Researcher: The target is a leucine-rich repeat domain-containing protein from Clostridium beijerinckii: MECIKAGEFDILKSTSGIVKFNRKVPWGPGITGIPLVIPGKIGDIEIKSIGNSGFYECEYLTDVTIPDSVTSIGNNAFGRCVSLKSIIIPDSVKSIGHDAFYACDHAVFYVKSEKTKQYLITYGISPSRIILNTK

The starting antibody Fv, numbered sequentially along each chain: VH: QVQLQQSGAELVRPGTSVKMSCKAAGYDSTHKFMGWIKQRPGHGLEWIGDIFPGTGFRNYNEKFKVKATLTADTSSVTAYMQLSSLTSEDSAIYYCTRTGLGQFAYWGQGTLVTVSA VL: DIVMTQSPSSLAMSVGQKVTLSCKSSQSLSWDDDDYSMLAWYQQKPGQSPKMLVYFDSDRASGVPDRFIGSGSGTDFTLTISSVQAEDLADYFCQQSFNNPRTFGAGTKLELK

Predicted complex (target, then binder):
Amino acid sequence: MECIKAGEFDILKSTSGIVKFNRKVPWGPGITGIPLVIPGKIGDIEIKSIGNSGFYECEYLTDVTIPDSVTSIGNNAFGRCVSLKSIIIPDSVKSIGHDAFYACDHAVFYVKSEKTKQYLITYGISPSRIILNTK
Amino acid sequence: QVQLQQSGAELVRPGTSVKMSCKAAGYDSTHKFMGWIKQRPGHGLEWIGDIFPGTGFRNYNEKFKVKATLTADTSSVTAYMQLSSLTSEDSAIYYCTRTGLGQFAYWGQGTLVTVSA
Amino acid sequence: DIVMTQSPSSLAMSVGQKVTLSCKSSQSLSWDDDDYSMLAWYQQKPGQSPKMLVYFDSDRASGVPDRFIGSGSGTDFTLTISSVQAEDLADYFCQQSFNNPRTFGAGTKLELK
Repeated sequence: MECIKAGEFDILKSTSGIVKFNRKVPWGPGITGIPLVIPGKIGDIEIKSIGNSGFYECEYLTDVTIPDSVTSIGNNAFGRCVSLKSIIIPDSVKSIGHDAFYACDHAVFYVKSEKTKQYLITYGISPSRIILNTK
Repeated sequence: QVQLQQSGAELVRPGTSVKMSCKAAGYDSTHKFMGWIKQRPGHGLEWIGDIFPGTGFRNYNEKFKVKATLTADTSSVTAYMQLSSLTSEDSAIYYCTRTGLGQFAYWGQGTLVTVSA
Repeated sequence: DIVMTQSPSSLAMSVGQKVTLSCKSSQSLSWDDDDYSMLAWYQQKPGQSPKMLVYFDSDRASGVPDRFIGSGSGTDFTLTISSVQAEDLADYFCQQSFNNPRTFGAGTKLELK
């Protein structure tokens, strides 16, 4: 198991390339109102997926960048992230589990291709909440 | 510590409605879910639903979706639950809770509702 | 809905005895490769609100004595009280937070002999 630290706390953990928030971290600077950039690697291990319920109920999480090493987003991965304003979805994502963005009603999805935009629409994200940025 | 203060006991007639309140003391709780739980003798504990006061997002147990209406006032850090079309089945103690990471970490003292013909 | 089944329904014990309470869920309460389950234990004394004792199947809540030990995984969970004290006489409930609706077991009543 590999971890990413914010100050004295391990805020992310990875097992075999599956990344999750470390729920035993007290609510603090690593998550509360701070943009999160998930790295493409933790230690020597490439991050391949966002784990099931990995960030479930991370209530103060506002911004997330998902690295282009990630191919799947798990069930309920960002469920009840009620303060989430923006999330960057890379073209590498090929599957998104059920309810991955449940209760993320204010989130805007940034994508880099029309194909990913159409995938999110088919998944059920309102087109008005998807911003295509081809740069 | 978070403390939850609930409104007082209610004695009401069948077919009416009742609205109860739950106020969080001393902290900004608008960014945490406030839950509601029903307790009757012989029926245990039943989760009614929850609300996130900061956005007003609500989630209901399907069993209570018609019976209960959850609202919140973010300026006063108060959650409300209205129960409609009361019957004797609604006589219970109703707890509010503050949910920490999906668990019910803090509980109010409960509001006793008695529906009497 | 996830059904939570507790046993026994009641238990009479003497002070100092070890108590083991059982809670079983109708499906697993953990995601793949997690080392914890979305399972909590609550204590309710007569005339009082419930109080959380354990969350994530085994983590004790703040201020809870060390004699309260949660364990288990998958669908089978236990709460152990290593040496029962008089103040431990209460109803004990398990609760899952894996799915909505959140659901509770029917409870175990712990009484003093």

All structures and binding effects here are computed predictions, not measurements.

What happens with VL Y36->E and VL N100->H?

Modeller: The variant comes out behind in the prediction. VL Y36, in CDR-L1, rests against target R23 and hydrogen-bonds to it, while VL N100, in CDR-L3, only grazes target R80. The variant has no reliable pose, so its contacts cannot explain the result.

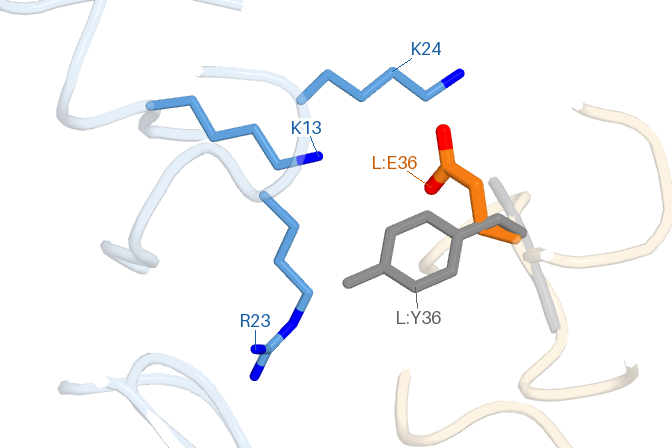
VL Y36->E laid onto the earlier design's pose near target K13, R23 and K24, with the old side chain gray, the new one orange and target residues blue. Only one of the repeated predictions is pictured each time, with dashes for its possible hydrogen bonds; a bond that most other predictions lack is treated as absent in the text.

Researcher: And VH G100->P with VL R102->Y?

Modeller: That pair is expected to hurt. VH G100 has no stable contact, but proline would restrict the CDR-H3 backbone. Tyrosine at VL 102 removes a positive charge near target R80, yet also gives up a salt bridge to target E57. Either replacement could be responsible, as the variant's placement is uncertain.

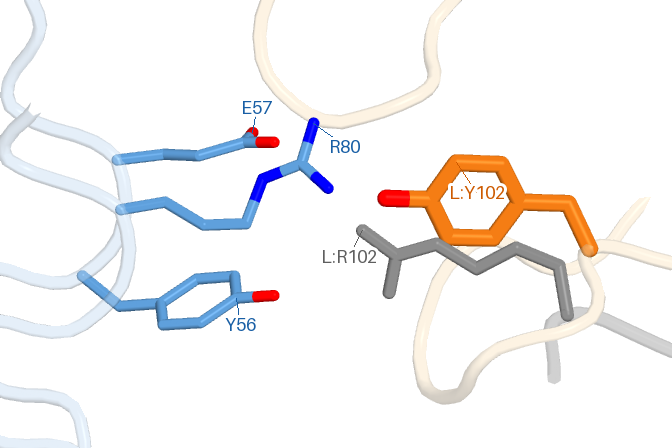
VL R102->Y with target Y56, E57 and R80.

Researcher: What about VL D34->L and VL D59->F?

Modeller: This is expected to be a weaker binder. The aspartates, in CDR-L1 and CDR-L2, form salt bridges with target K20 and K24 respectively. Hydrophobic side chains cannot do that, which is a plausible cause, though no dependable pose confirms it.

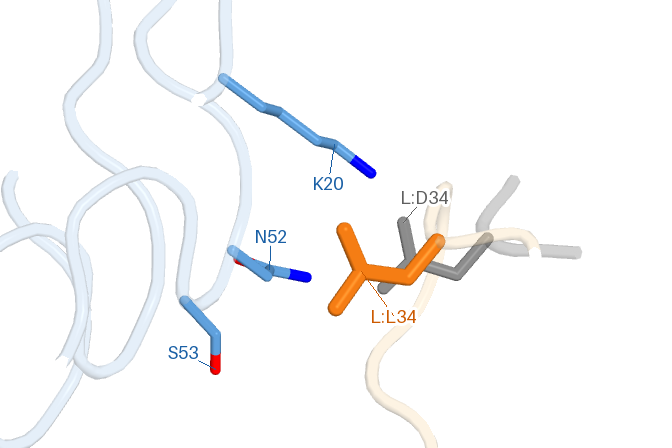
VL D34->L with target K20, N52 and S53.

Researcher: Suppose VH takes F52->I, T55->N and L101->H.

Modeller: The variant falls behind in the prediction. In the starting design, VH F52 lies against target E59 and V82, VH T55 against target H106, and VH L101 against target W27. All three packing surfaces change together, and where the new side chains settle is unresolved.

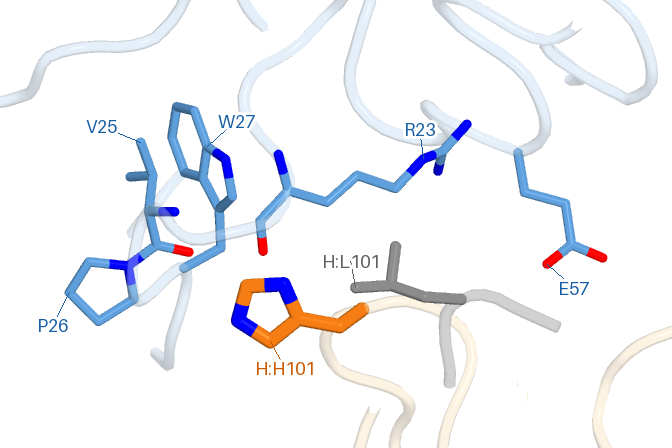
VL and VH meet the target in this close-up of VH L101->H with target R23, V25, P26, W27 and E57.

Researcher: How about VH D28->N, VH F33->Y and VL D34->N?

Modeller: Together they are expected to hurt. VH D28 has no lasting contact, VH F33 covers target R80 and V82, and VL D34 pairs with target K20. Neutralizing that aspartate may be costly, but without a trustworthy pose this is only a guess.

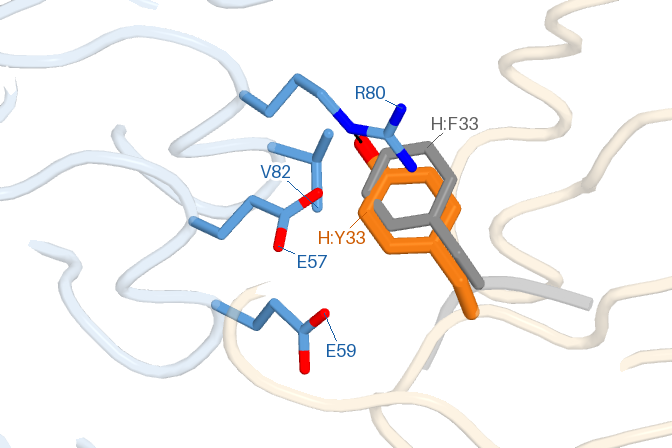
VH F33->Y with target E57, E59, R80 and V82.

Researcher: What do VH F57->Y, VH N59->D and VL N100->H do?

Modeller: They come out far ahead in the prediction, and this variant becomes the current lead. In CDR-H2, VH N59 only brushes target R80 and Y102, whereas aspartate forms a salt bridge with the arginine and a hydrogen bond with the tyrosine. VL H100 also settles against target R80. The VH 57 ring shifts from target Y102 and A103 to V82 and A103, and VH L101 leaves target W27. Fuller engagement of the arginine probably helps, although no replacement is isolated.

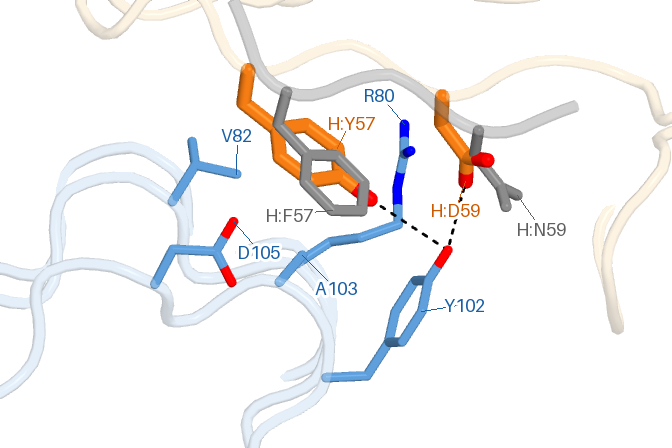
VH F57->Y and N59->D with target R80, V82, Y102, A103 and D105.

Researcher: On that lead, what about VH F52->L and VH L101->H?

Modeller: This is expected to be a much weaker binder. The smaller leucine at VH 52 keeps target V82 but loses E59. In the lead, VH L101 packs against target R23 and E57, with a backbone hydrogen bond to the latter; histidine makes only glancing contacts. The bridge from VL D34 to target K20 also disappears. Looser packing is a likely explanation.

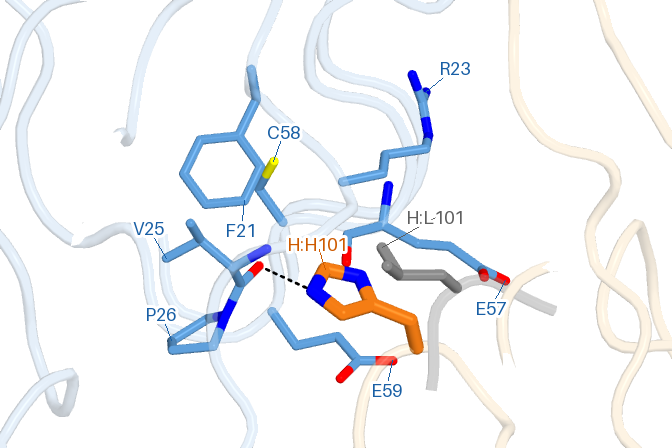
VH L101->H with target F21, R23, V25, E57 and E59.

Researcher: And VH Y57->F, D59->L and G100->S?

Modeller: They put the variant far behind in the prediction. Phenylalanine keeps the contacts with target V82 and A103, and serine adds a hydrogen bond to target E59. Leucine at VH 59 still touches target R80, but loses both the salt bridge and the hydrogen bond to target Y102. That suggests this position needs polar pairing more than bulk.

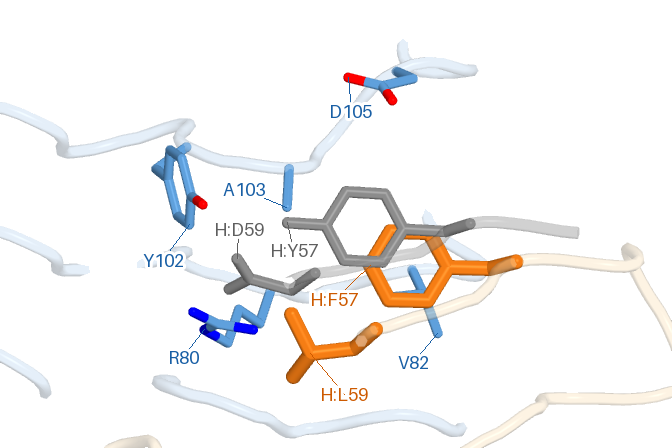
VH Y57->F and D59->L with target R80, V82, Y102 and A103.

Researcher: What comes of VH K32->N, VH D50->Q and VL D59->Y?

Modeller: The combination is expected to hurt badly. VH 32 trades a faint contact with target E59 for packing on target P29. Neutral glutamine at VH 50 loses the salt bridge to target R80, and VH F33 slips off that arginine too. Tyrosine at VL 59 leans on target K24 but cannot pair with its charge. The lost bridges probably outweigh the new contacts.

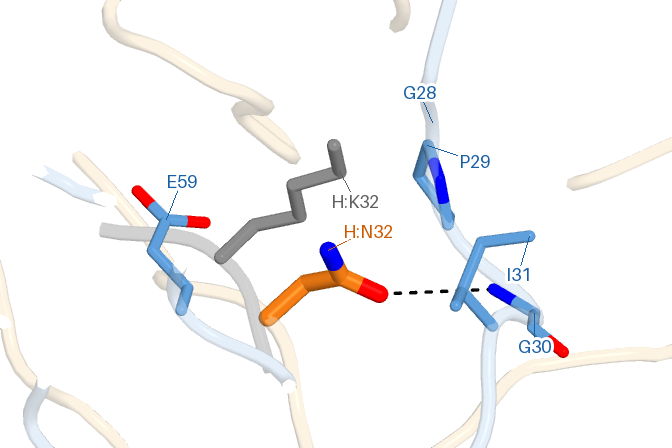
VH K32->N with target G28, P29, G30, I31 and E59.

Researcher: How do VH G54->A and VL Y36->E fare?

Modeller: They come out ahead in the prediction, giving a new current lead. Neither residue at VH 54 holds a target contact. VL 36 leaves target R23 and K24 and bridges to K20, on a target strand, while VL D34 loses its bridge there. VL W31 shifts its packing from target S53 to N76. With contacts mostly exchanged, the reason for the gain is unclear. VL Y36->E and N100->H, unfavorable on the starting design, now coexist in the lead, so context seems to matter.

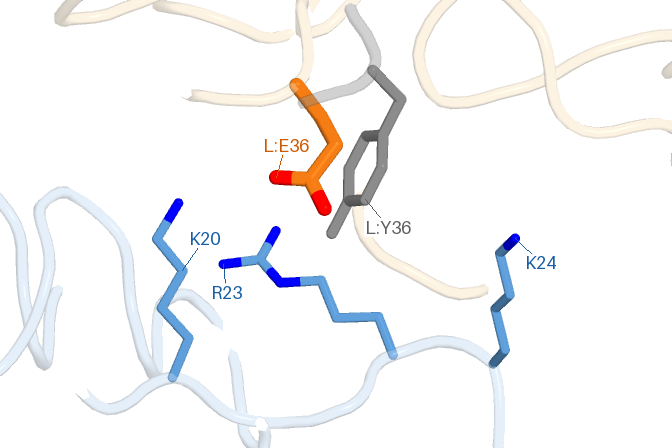
VL Y36->E with target K20, R23 and K24.

Researcher: What about VH H31->Q and K32->N in CDR-H1?

Modeller: A weaker binder is expected. VH H31 sits against target T32 and Y60, while glutamine merely skims target E59 and S83. Asparagine at VH 32 hydrogen-bonds to target E59 but lacks lysine's complementary charge, and VH F33 loses contact with target E57. The reduced packing may be the cost.

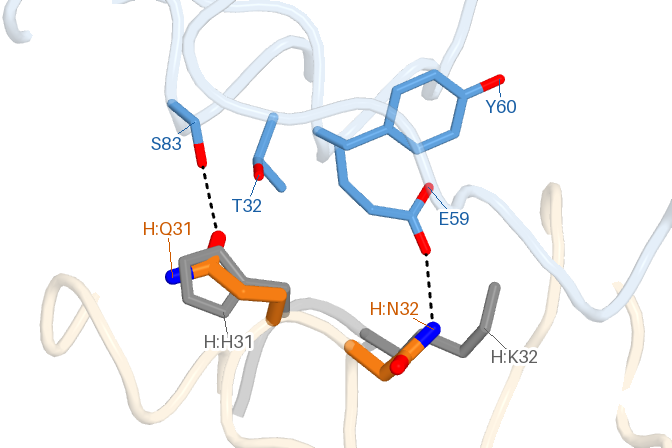
VH H31->Q and K32->N with target T32, E59, Y60 and S83.

Researcher: Take VH F33->Y, VH T99->R and VL Y55->A.

Modeller: That variant comes out behind in the prediction. Tyrosine keeps the VH 33 contacts and adds a hydrogen bond to the backbone of target R80. Arginine turns slight contacts with target E57 and E59 into salt bridges, while the VL 55 framework position loses a marginal touch on target K24. However, VH D59 loses target Y102, VL E36 loses target K20, and VH D50 ends up near like-charged target E57. These disturbances may outweigh the local gains.

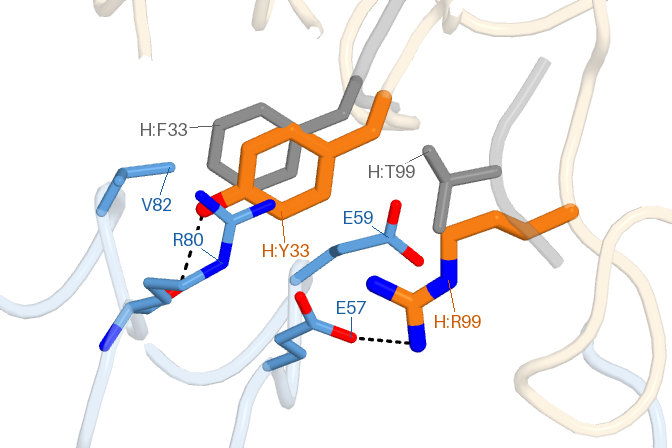
VH F33->Y and T99->R with target E57, E59, R80 and V82.

Researcher: And VH D28->S, VL D35->S and VL F56->Y?

Modeller: The prediction is about level, so the current lead stays. VH 28 remains out of steady contact, and either ring at VL 56 lies against target R23. VL 35 and VL E36 both lose bridges to target K20, perhaps offset by VH S29 reaching target G30 and the backbone of I31.

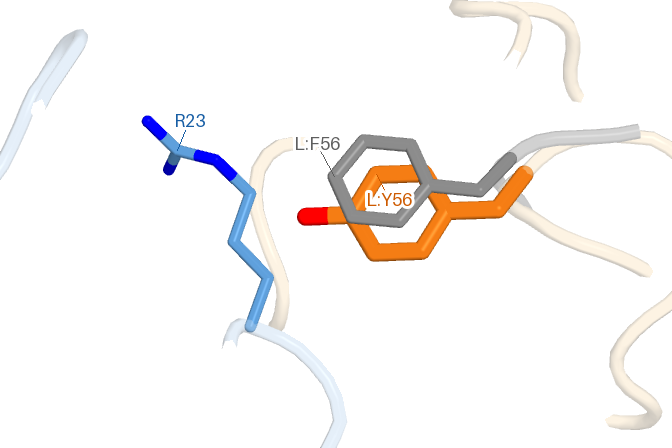
VL F56->Y with target R23.

Researcher: What happens with VH G102->L and VL M38->K?

Modeller: The pair is expected to help and is carried forward. VH G102, in CDR-H3, hardly reaches target E57, whereas leucine packs against target R23, Y56 and E57. VL 38 gives up target Y56, its lysine just brushing target S53. VL D35 loses its bridge to target K20, while VL D34 gains a backbone hydrogen bond there. Leucine plausibly fills space left by glycine, though the two replacements are not separated.

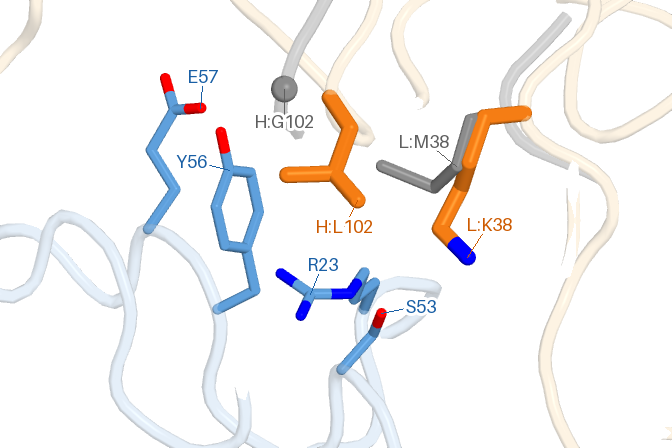
VH G102->L and VL M38->K with target R23, S53, Y56 and E57.

Researcher: Which design is best overall?

Modeller: That one, which is far ahead of the start in the prediction and has a confidently modelled interface. It carries VH G54->A, F57->Y, N59->D and G102->L, plus VL Y36->E, M38->K and N100->H: VH: QVQLQQSGAELVRPGTSVKMSCKAAGYDSTHKFMGWIKQRPGHGLEWIGDIFPATGYRDYNEKFKVKATLTADTSSVTAYMQLSSLTSEDSAIYYCTRTGLLQFAYWGQGTLVTVSA VL: DIVMTQSPSSLAMSVGQKVTLSCKSSQSLSWDDDDESKLAWYQQKPGQSPKMLVYFDSDRASGVPDRFIGSGSGTDFTLTISSVQAEDLADYFCQQSFNHPRTFGAGTKLELK

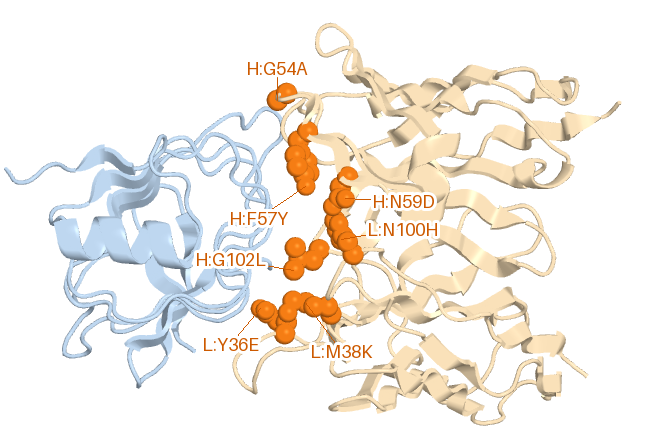
The whole final complex, with the target pale blue, the binder pale orange and side chains that differ from the start as orange spheres.

Researcher: What does this target want from a binder?

Modeller: The predictions favor acids facing its basic residues: VH D50 and D59 at target R80, VL E36 at target K20, and VL D59 at target K24. Positive VH K32 and VL R102 meet target E59 and E57.

They also favor close packing on the target's loops: aromatic VH F33, F52 and Y57 around target V82, leucines at VH 101 and 102 with VL F56 against target R23, and VL W31 by target N52 and S53. Histidines at VH 31 and VL 100 rest on target T32 and R80.

The predictions disfavor variants that neutralize the acids at VH 50, VH 59 or VL 59, shrink VH F52, put histidine at VH 101, or add salt bridges while disrupting existing ones. Because the replacements come in groups, each single-position preference remains an inference.